Q: The target is a bacterial FeoA family protein: MDKIRLNKLKPGAKGKIVNIALKGASGRRLMDLGFIPGSDFTVVRNAPLVDPVELEIRDNNVSIRHDEAKFIEVIVSE
The starting nanobody, numbered sequentially along its chain, is: QVQLVESGGGLVQAEGSLRLSCLVSGDSSFILIWGWYRQAPGKQREFVARINDEETPDYADSVRGRFTISKDNSKKTLYLQMGSLQPEDTAVYYCRLVKTRVYWGQGTQVTVSS

The predicted pose of the binder on its target:
């Protein structure tokens, strides 16, 4: 399976969340924001040197840091 | 837009070798995964090999040790070196890239005769 870390995707990329490898309260917060396996996402903004990574998840705009995004594994849509 | 063109397929005898190439044209920036897939008649398309932006290769068990994936970024070309070919390797081979979306080539036929 072509799993990719979310922090590597450029604006316009679309796909589905596969796994969240961040544990504890930080992981739970990400799940509450919509980072749940099977959820659709679109990358809205991602500058390599600048937080945040901005995403759209099921009609919600969500911003997270690059050091959080690297623990979110996704697949890119066809 | 990205376009992929495979080449190097053909007819080869069992135990022979072939080298496939996939030329990437258009916007080749930010490619995250380079890969080869294949489809034999009447079967689903299956994974063969992939290489990520860290150049770490991964192979299907059926080809591990016989096939080698590599890329040349300056030539915008992905390669598949296929050795010890068997009739079961007969398929159309497809180049695949992942960037903001997935791109596929048109495929190149590989036929391995016994």
């Amino acid at each position: 399976m072509d799993k990719i870390r979310l922090n590597k995707l450029k604006p316009g990329a679309k796909g589905k969340i596969v796994n969240i490898a961040l544990k504890g309260a930080s992981g739970r917060r990400l799940m509450d924001l919509g980072f749940i396996p099977g959820s659709d996402f679109t990358v809205v903004r991602n500058a390599p040197l600048v937080d945040p990574v901005e995403l759209e998840i099921r009609d919600n705009n969500v911003s997270i840091r690059h050091d959080e995004a690297k623990f979110i594994e996704v697949i890119v849509s066809e | 837009q990205v376009q992929l063109v495979e080449s190097g397929g053909g007819l080869v005898q069992a135990e022979g070798s072939l080298r496939l190439s996939c030329l990437v044209s258009g916007d080749s920036s930010f490619i995250l995964i380079w890969g080869w897939y294949r489809q034999a008649p009447g079967k689903q398309r299956e994974f063969v090999a992939r290489i990520n932006d860290e150049e770490t290769p991964d192979y299907a068990d059926s080809v591990r040790g016989r096939f080698t994936i590599s890329k040349d970024n300056s030539k915008k070309t992905l390669y598949l070196q296929m050795g010890s070919l068997q009739p079961e390797d007969t398929a159309v081979y497809y180049c695949r890239l992942v960037k903001t979306r997935v791109y596929w080539g048109q495929g190149t036929q590989v036929t391995v005769s016994s």

A: None of these binders has been made or tested, so every structure and binding effect is a prediction.

Q: Does the R101Y variant still hold onto the target as well as the starting design?

A: No, it is predicted to hold on less well. Arg101 in CDR3 only grazes the target's Val76 and Ser77, yet with tyrosine the binder cannot be placed reliably. Such light contacts don't explain the loss.

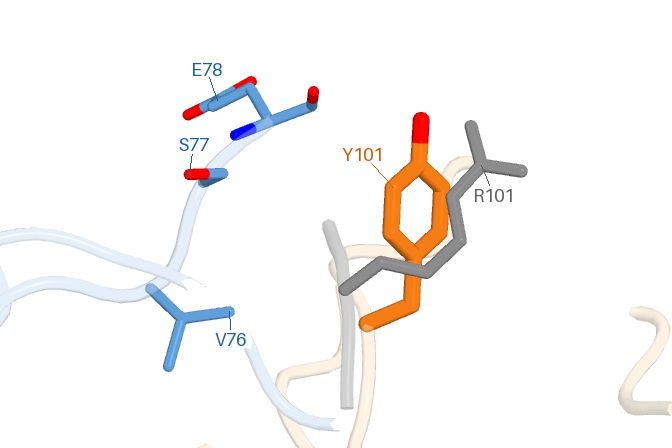
R101Y, with the old side chain in gray, the new one in orange, and target residues Val76, Ser77 and Glu78 in blue. These views use one predicted model apiece and draw its polar contacts as dashes; a bond that most other predictions lack is treated as absent in the text.

Q: Is F30M deleterious to binding?

A: Yes, it is predicted to be. Methionine at this CDR1 position rests against the target's Lys10, as phenylalanine does, but the binder's Asp53 loses its salt bridge to target Lys8. The starting design remains the running best.

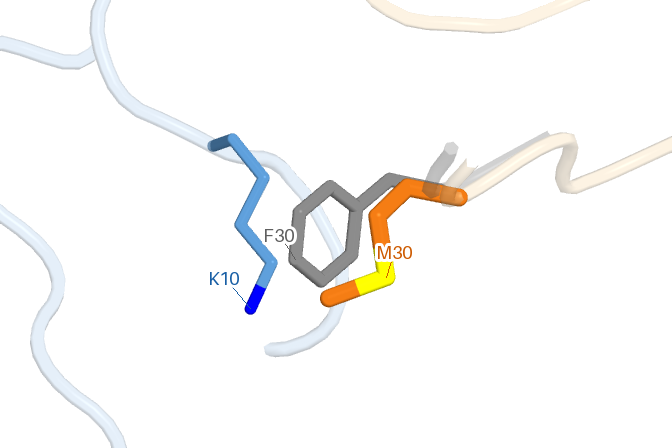
F30M beside the target's Lys10.

Q: Imagine a version that differs from the running best only by K99G. How would its affinity compare?

A: Its predicted affinity is higher, making it the running best. Either residue at this CDR3 position only brushes the target's Leu9 and Val76. The contacts change in CDR2: Glu54 gains a salt bridge to target Arg5, while Asp53 trades its salt bridge with target Lys8 for a hydrogen bond from its own backbone, and also bonds to the backbone of Arg5. Glycine's flexibility may let the binder settle differently.

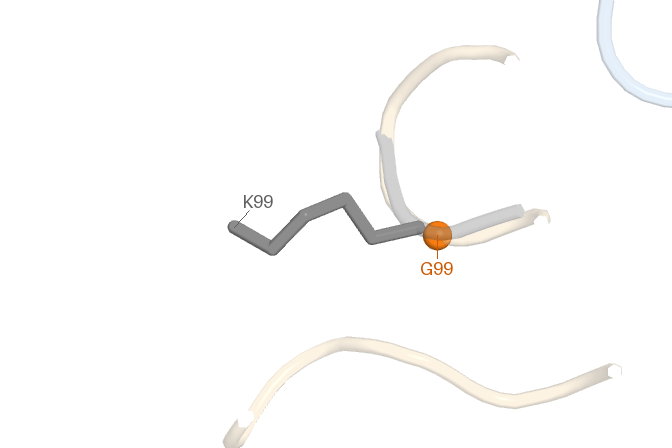
K99G, with no target residue near enough to draw.

Q: How does L32Q look for binding?

A: Poor; modelled binding deteriorates. Leu32 in CDR1 lies against the target's Ile4, Lys8 and Leu9. Glutamine keeps Ile4 and hydrogen-bonds to the backbone of target Arg5, while the binder's Asp27 and Thr100 engage target Lys10. However, binder Asp53 loses its hydrogen bonds to Arg5 and Lys8, and binder Arg50 stops packing against target Asp2, which may outweigh the gains.

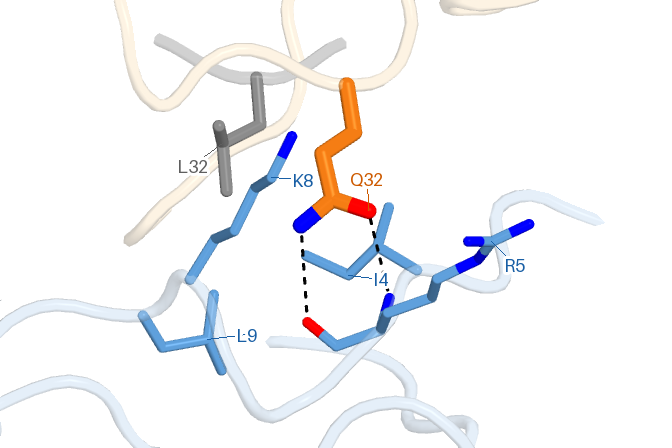
L32Q among the target's Ile4, Arg5, Lys8 and Leu9.

Q: Does the D53I variant hold on as well as the running best?

A: No, its predicted hold is weaker. Isoleucine at this CDR2 position still touches the target's Lys8, but aspartate's hydrogen bonds to Lys8 and the Arg5 backbone disappear, as does the salt bridge from binder Glu54 to Arg5. A hydrophobic side chain seems ill suited to this basic patch.

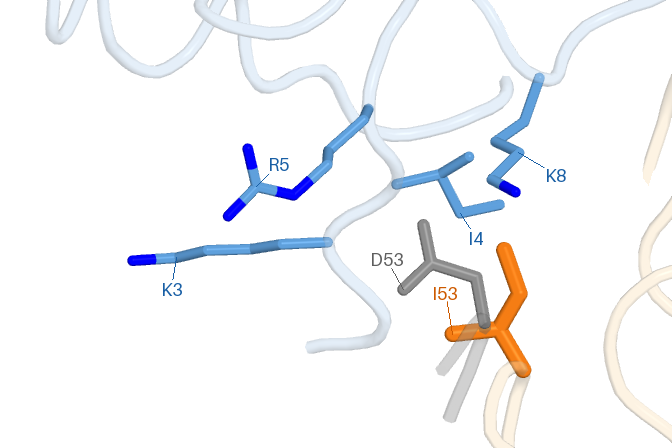
D53I with the target's Lys3, Ile4, Arg5 and Lys8.

Q: Is F30D harmful to binding?

A: No, it is predicted to be advantageous, and it joins K99G in the running best. Phe30 by now only skims the target's Lys10, whereas aspartate sits against it, and binder Thr100 gains contact with target Gly12. A negative charge plausibly suits the lysine, although no salt bridge forms between them.

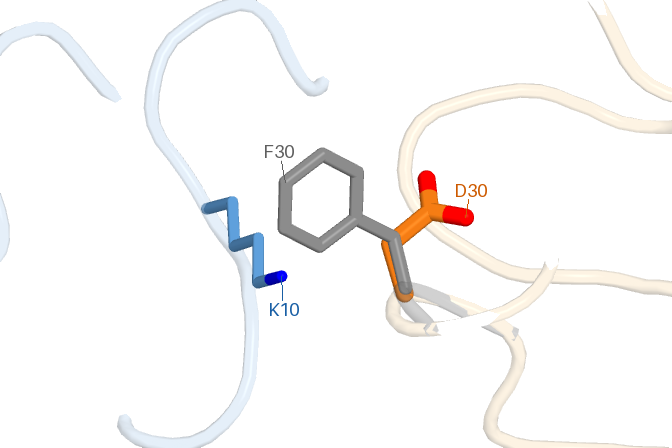
F30D beside the target's Lys10.

Q: Suppose the only change is G99K. How does affinity compare?

A: Computed affinity is lower. The restored lysine makes no more contact with the target's Leu9 and Val76 than glycine does. Binder Glu54 gains a salt bridge to target Lys8, but binder Asp53 loses its backbone hydrogen bond there, and CDR3 loses packing against target Asp2 and Gly12. Again, position 99 appears to act indirectly.

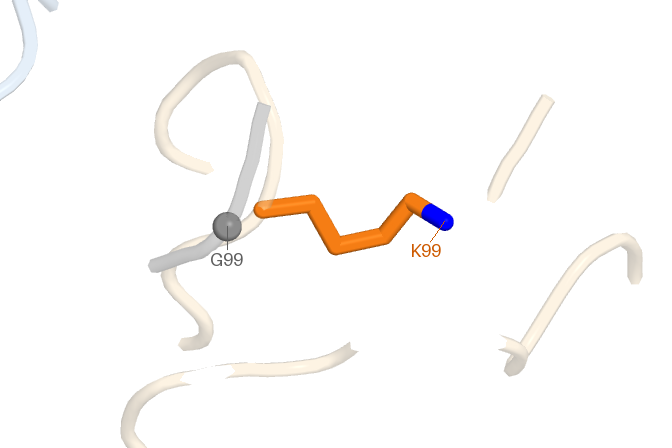
G99K, with no target residue within drawing range.

Q: How does V102W look?

A: Very poor; predicted binding falls sharply. Val102 in CDR3 nestles against the target's Val76 and Glu78. Tryptophan keeps those contacts and adds a hydrogen bond to the Val76 backbone, but binder Arg96 loses its salt bridge to Glu78. The bulky ring may disturb that charge pair.

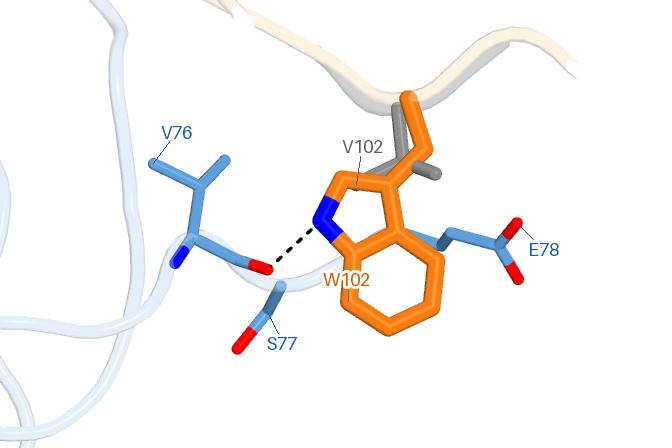
V102W with the target's Val76, Ser77 and Glu78.

Q: Does the L32G variant still hold on as well?

A: No, it is expected to hold on far less well. Leucine's packing against the target's Ile4 and Lys8 depends on a side chain that glycine lacks, and no dependable binding arrangement emerges. Glycine may also loosen CDR1.

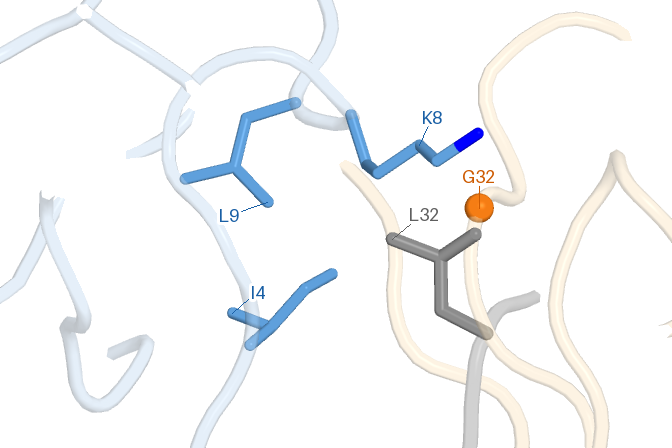
L32G near the target's Ile4, Lys8 and Leu9.

Q: Is L32P deleterious?

A: Yes, severely so in the prediction. Proline still meets the target's Ile4 but not Lys8, which also loses its hydrogen bond with the backbone of binder Asp53. A new salt bridge from binder Asp30 to target Lys10 does not compensate. Proline's constrained backbone may fit this loop badly.

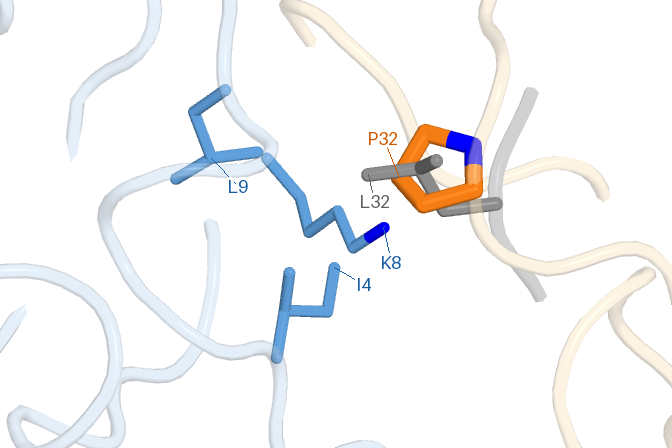
L32P near the target's Ile4, Lys8 and Leu9.

Q: Imagine the running best with just I33L. How would its affinity compare?

A: Predicted affinity is roughly unchanged, and Ile33 stays. Both side chains at this CDR1 position lean on the target's Asp2 and Ile4, suggesting that hydrophobic bulk matters more here than the exact branching.

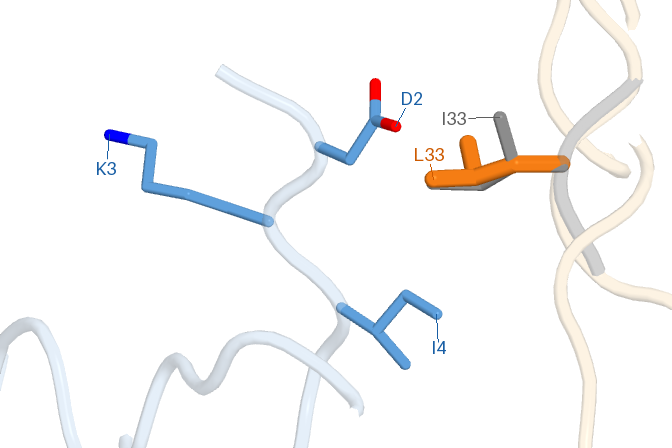
I33L with the target's Asp2, Lys3 and Ile4.

Q: How does T100D look for binding?

A: Poor, with a large predicted loss. Thr100 in CDR3 fits against the target's Gly12 and Ala13, while aspartate makes only glancing contact with them and with nearby Lys14 and Val76. A charged group is probably costly to press against such small, uncharged residues.

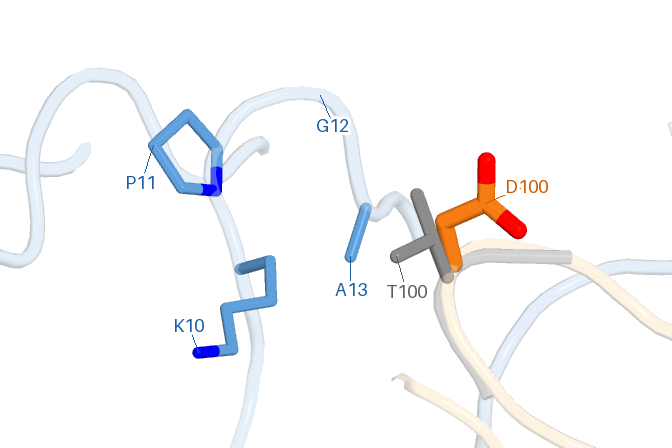
T100D with the target's Lys10, Pro11, Gly12 and Ala13.

Q: With L32Q on the present running best, does the binder hold on as well as before?

A: Yes, and it is predicted to hold even better, so this becomes the running best. Where leucine contacts the target's Ile4 and Lys8, glutamine lies against Ile4 and Arg5 and hydrogen-bonds to the Arg5 backbone. Binder Asp27 gains a salt bridge to target Lys10, and binder Thr100 packs against that lysine and bonds to its backbone. Some contacts go, including a hydrogen bond from binder Tyr37 to target Asp2.

This design differs from the earlier, unfavorable L32Q design only by F30D, so glutamine's effect appears to depend on position 30. The gained contacts are similar both times and don't fully explain the reversal.

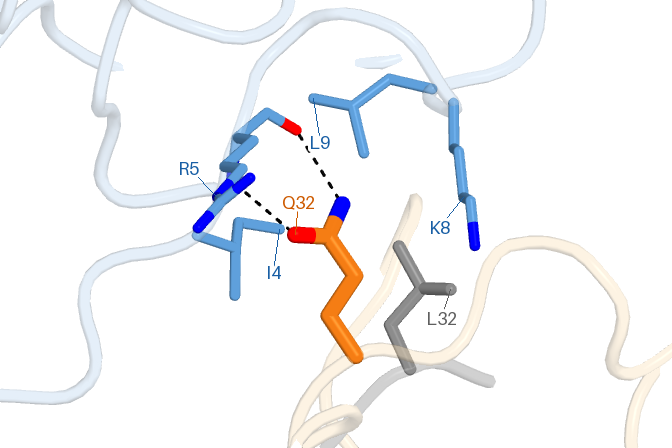
L32Q among the target's Ile4, Arg5, Lys8 and Leu9.

Q: Is E55G deleterious?

A: No, it is predicted to be neutral, and it is not carried forward. Neither glutamate nor glycine at this CDR2 position makes lasting contact with the target.

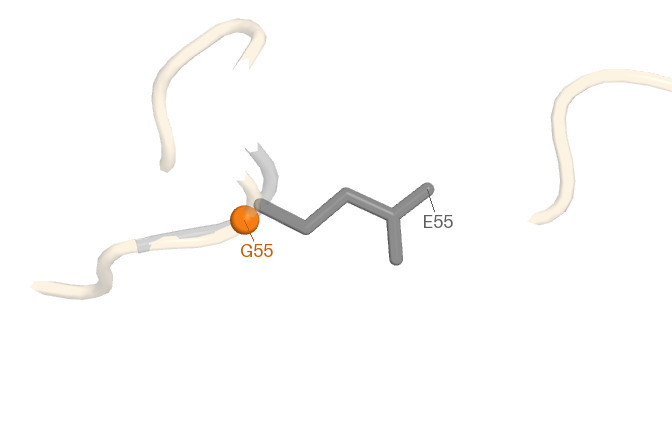
E55G, with no target residue close enough to show.

Q: If only D27F is added, how does affinity compare?

A: Modelled affinity is lower. Phenylalanine at this CDR1 position can lie against the target's Lys10, but it gives up aspartate's salt bridge. As at binder position 30, a negative charge seems to serve this lysine better than an aromatic ring.

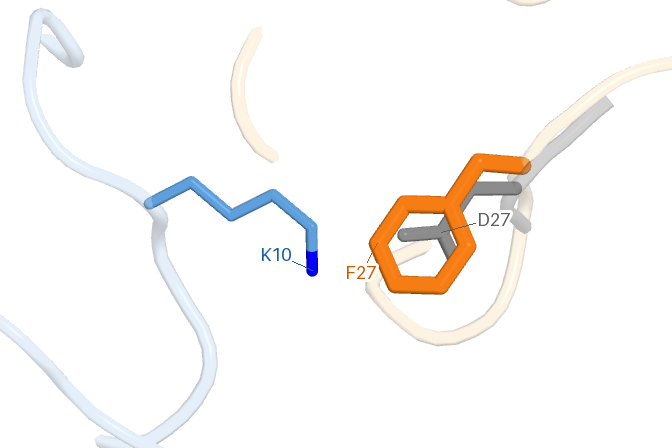
D27F beside the target's Lys10.

Q: How does R96N look?

A: Very poor; computed binding deteriorates greatly. Arg96 in CDR3 forms salt bridges with the target's Asp2 and Glu78. With the shorter, neutral asparagine, these vanish and the binder sits differently, bringing Asn96 against target Pro37. The arginine likely anchors the binder's orientation.

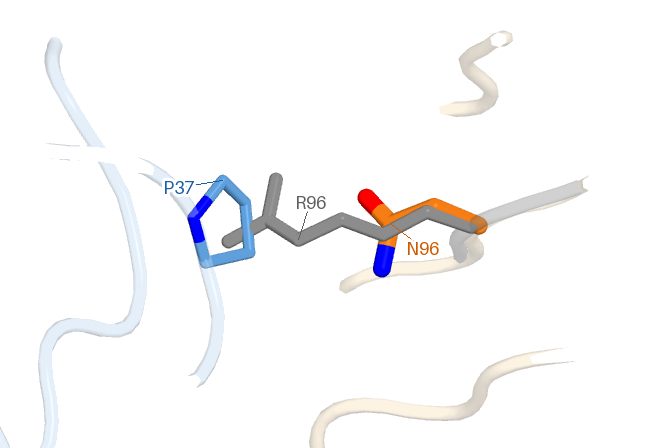
R96N with the target's Pro37, the old binder overlaid on the new pose.

Q: Does the Q32S variant still hold on as well?

A: No, its predicted hold is far weaker, and its placement on the target becomes uncertain. Serine is polar but probably too short to reproduce glutamine's packing against target Ile4 and Arg5 or its bond to the Arg5 backbone.

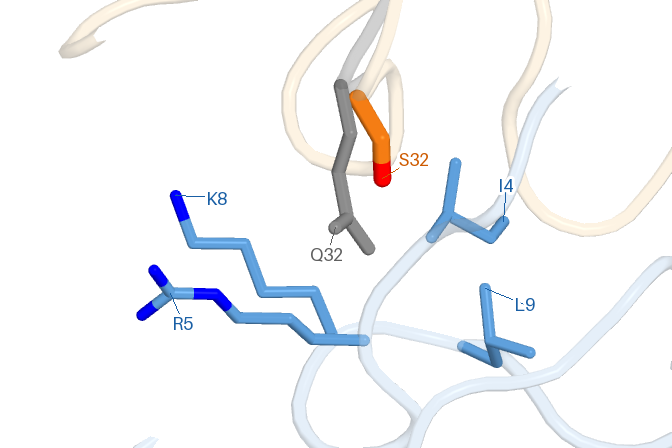
Q32S overlaid on the earlier design's pose, with the target's Ile4, Arg5, Lys8 and Leu9.

Q: Which design is best overall?

A: F30D/L32Q/K99G, which has a confidently modelled interface and is predicted to bind far better than the start. Its sequence is: QVQLVESGGGLVQAEGSLRLSCLVSGDSSDIQIWGWYRQAPGKQREFVARINDEETPDYADSVRGRFTISKDNSKKTLYLQMGSLQPEDTAVYYCRLVGTRVYWGQGTQVTVSS

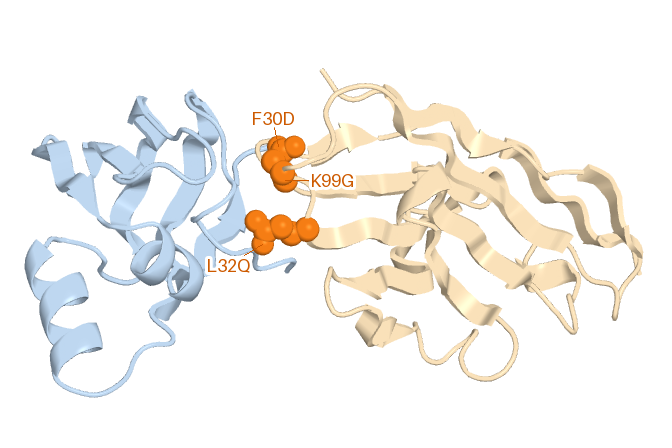
The final complex, with the target in pale blue, the binder in pale orange, and side chains that differ from the start as orange spheres.

Q: What does this target want from a binder?

A: The predictions favor matched charges: the binder's Arg96 between target Asp2 and Glu78, its Arg50 by Asp2, its Asp27 and Asp30 near target Lys10, and its Asp53 and Glu54 by target Arg5 and Lys8.

They also favor modestly sized side chains for packing: binder Val98 and either isoleucine or leucine at 33 against target Ile4, binder Thr100 against target Lys10 and Ala13, and binder Val102 against target Glu78. Binder position 32 needs reach, from leucine or, once Asp30 is present, preferably glutamine. Glycine is preferred over lysine at 99.

In the binder, the predictions argue against glycine, serine or proline at 32, hydrophobic replacements for Asp27 or Asp53, aspartate at 100, large aromatics at 101 or 102, and giving up Arg96.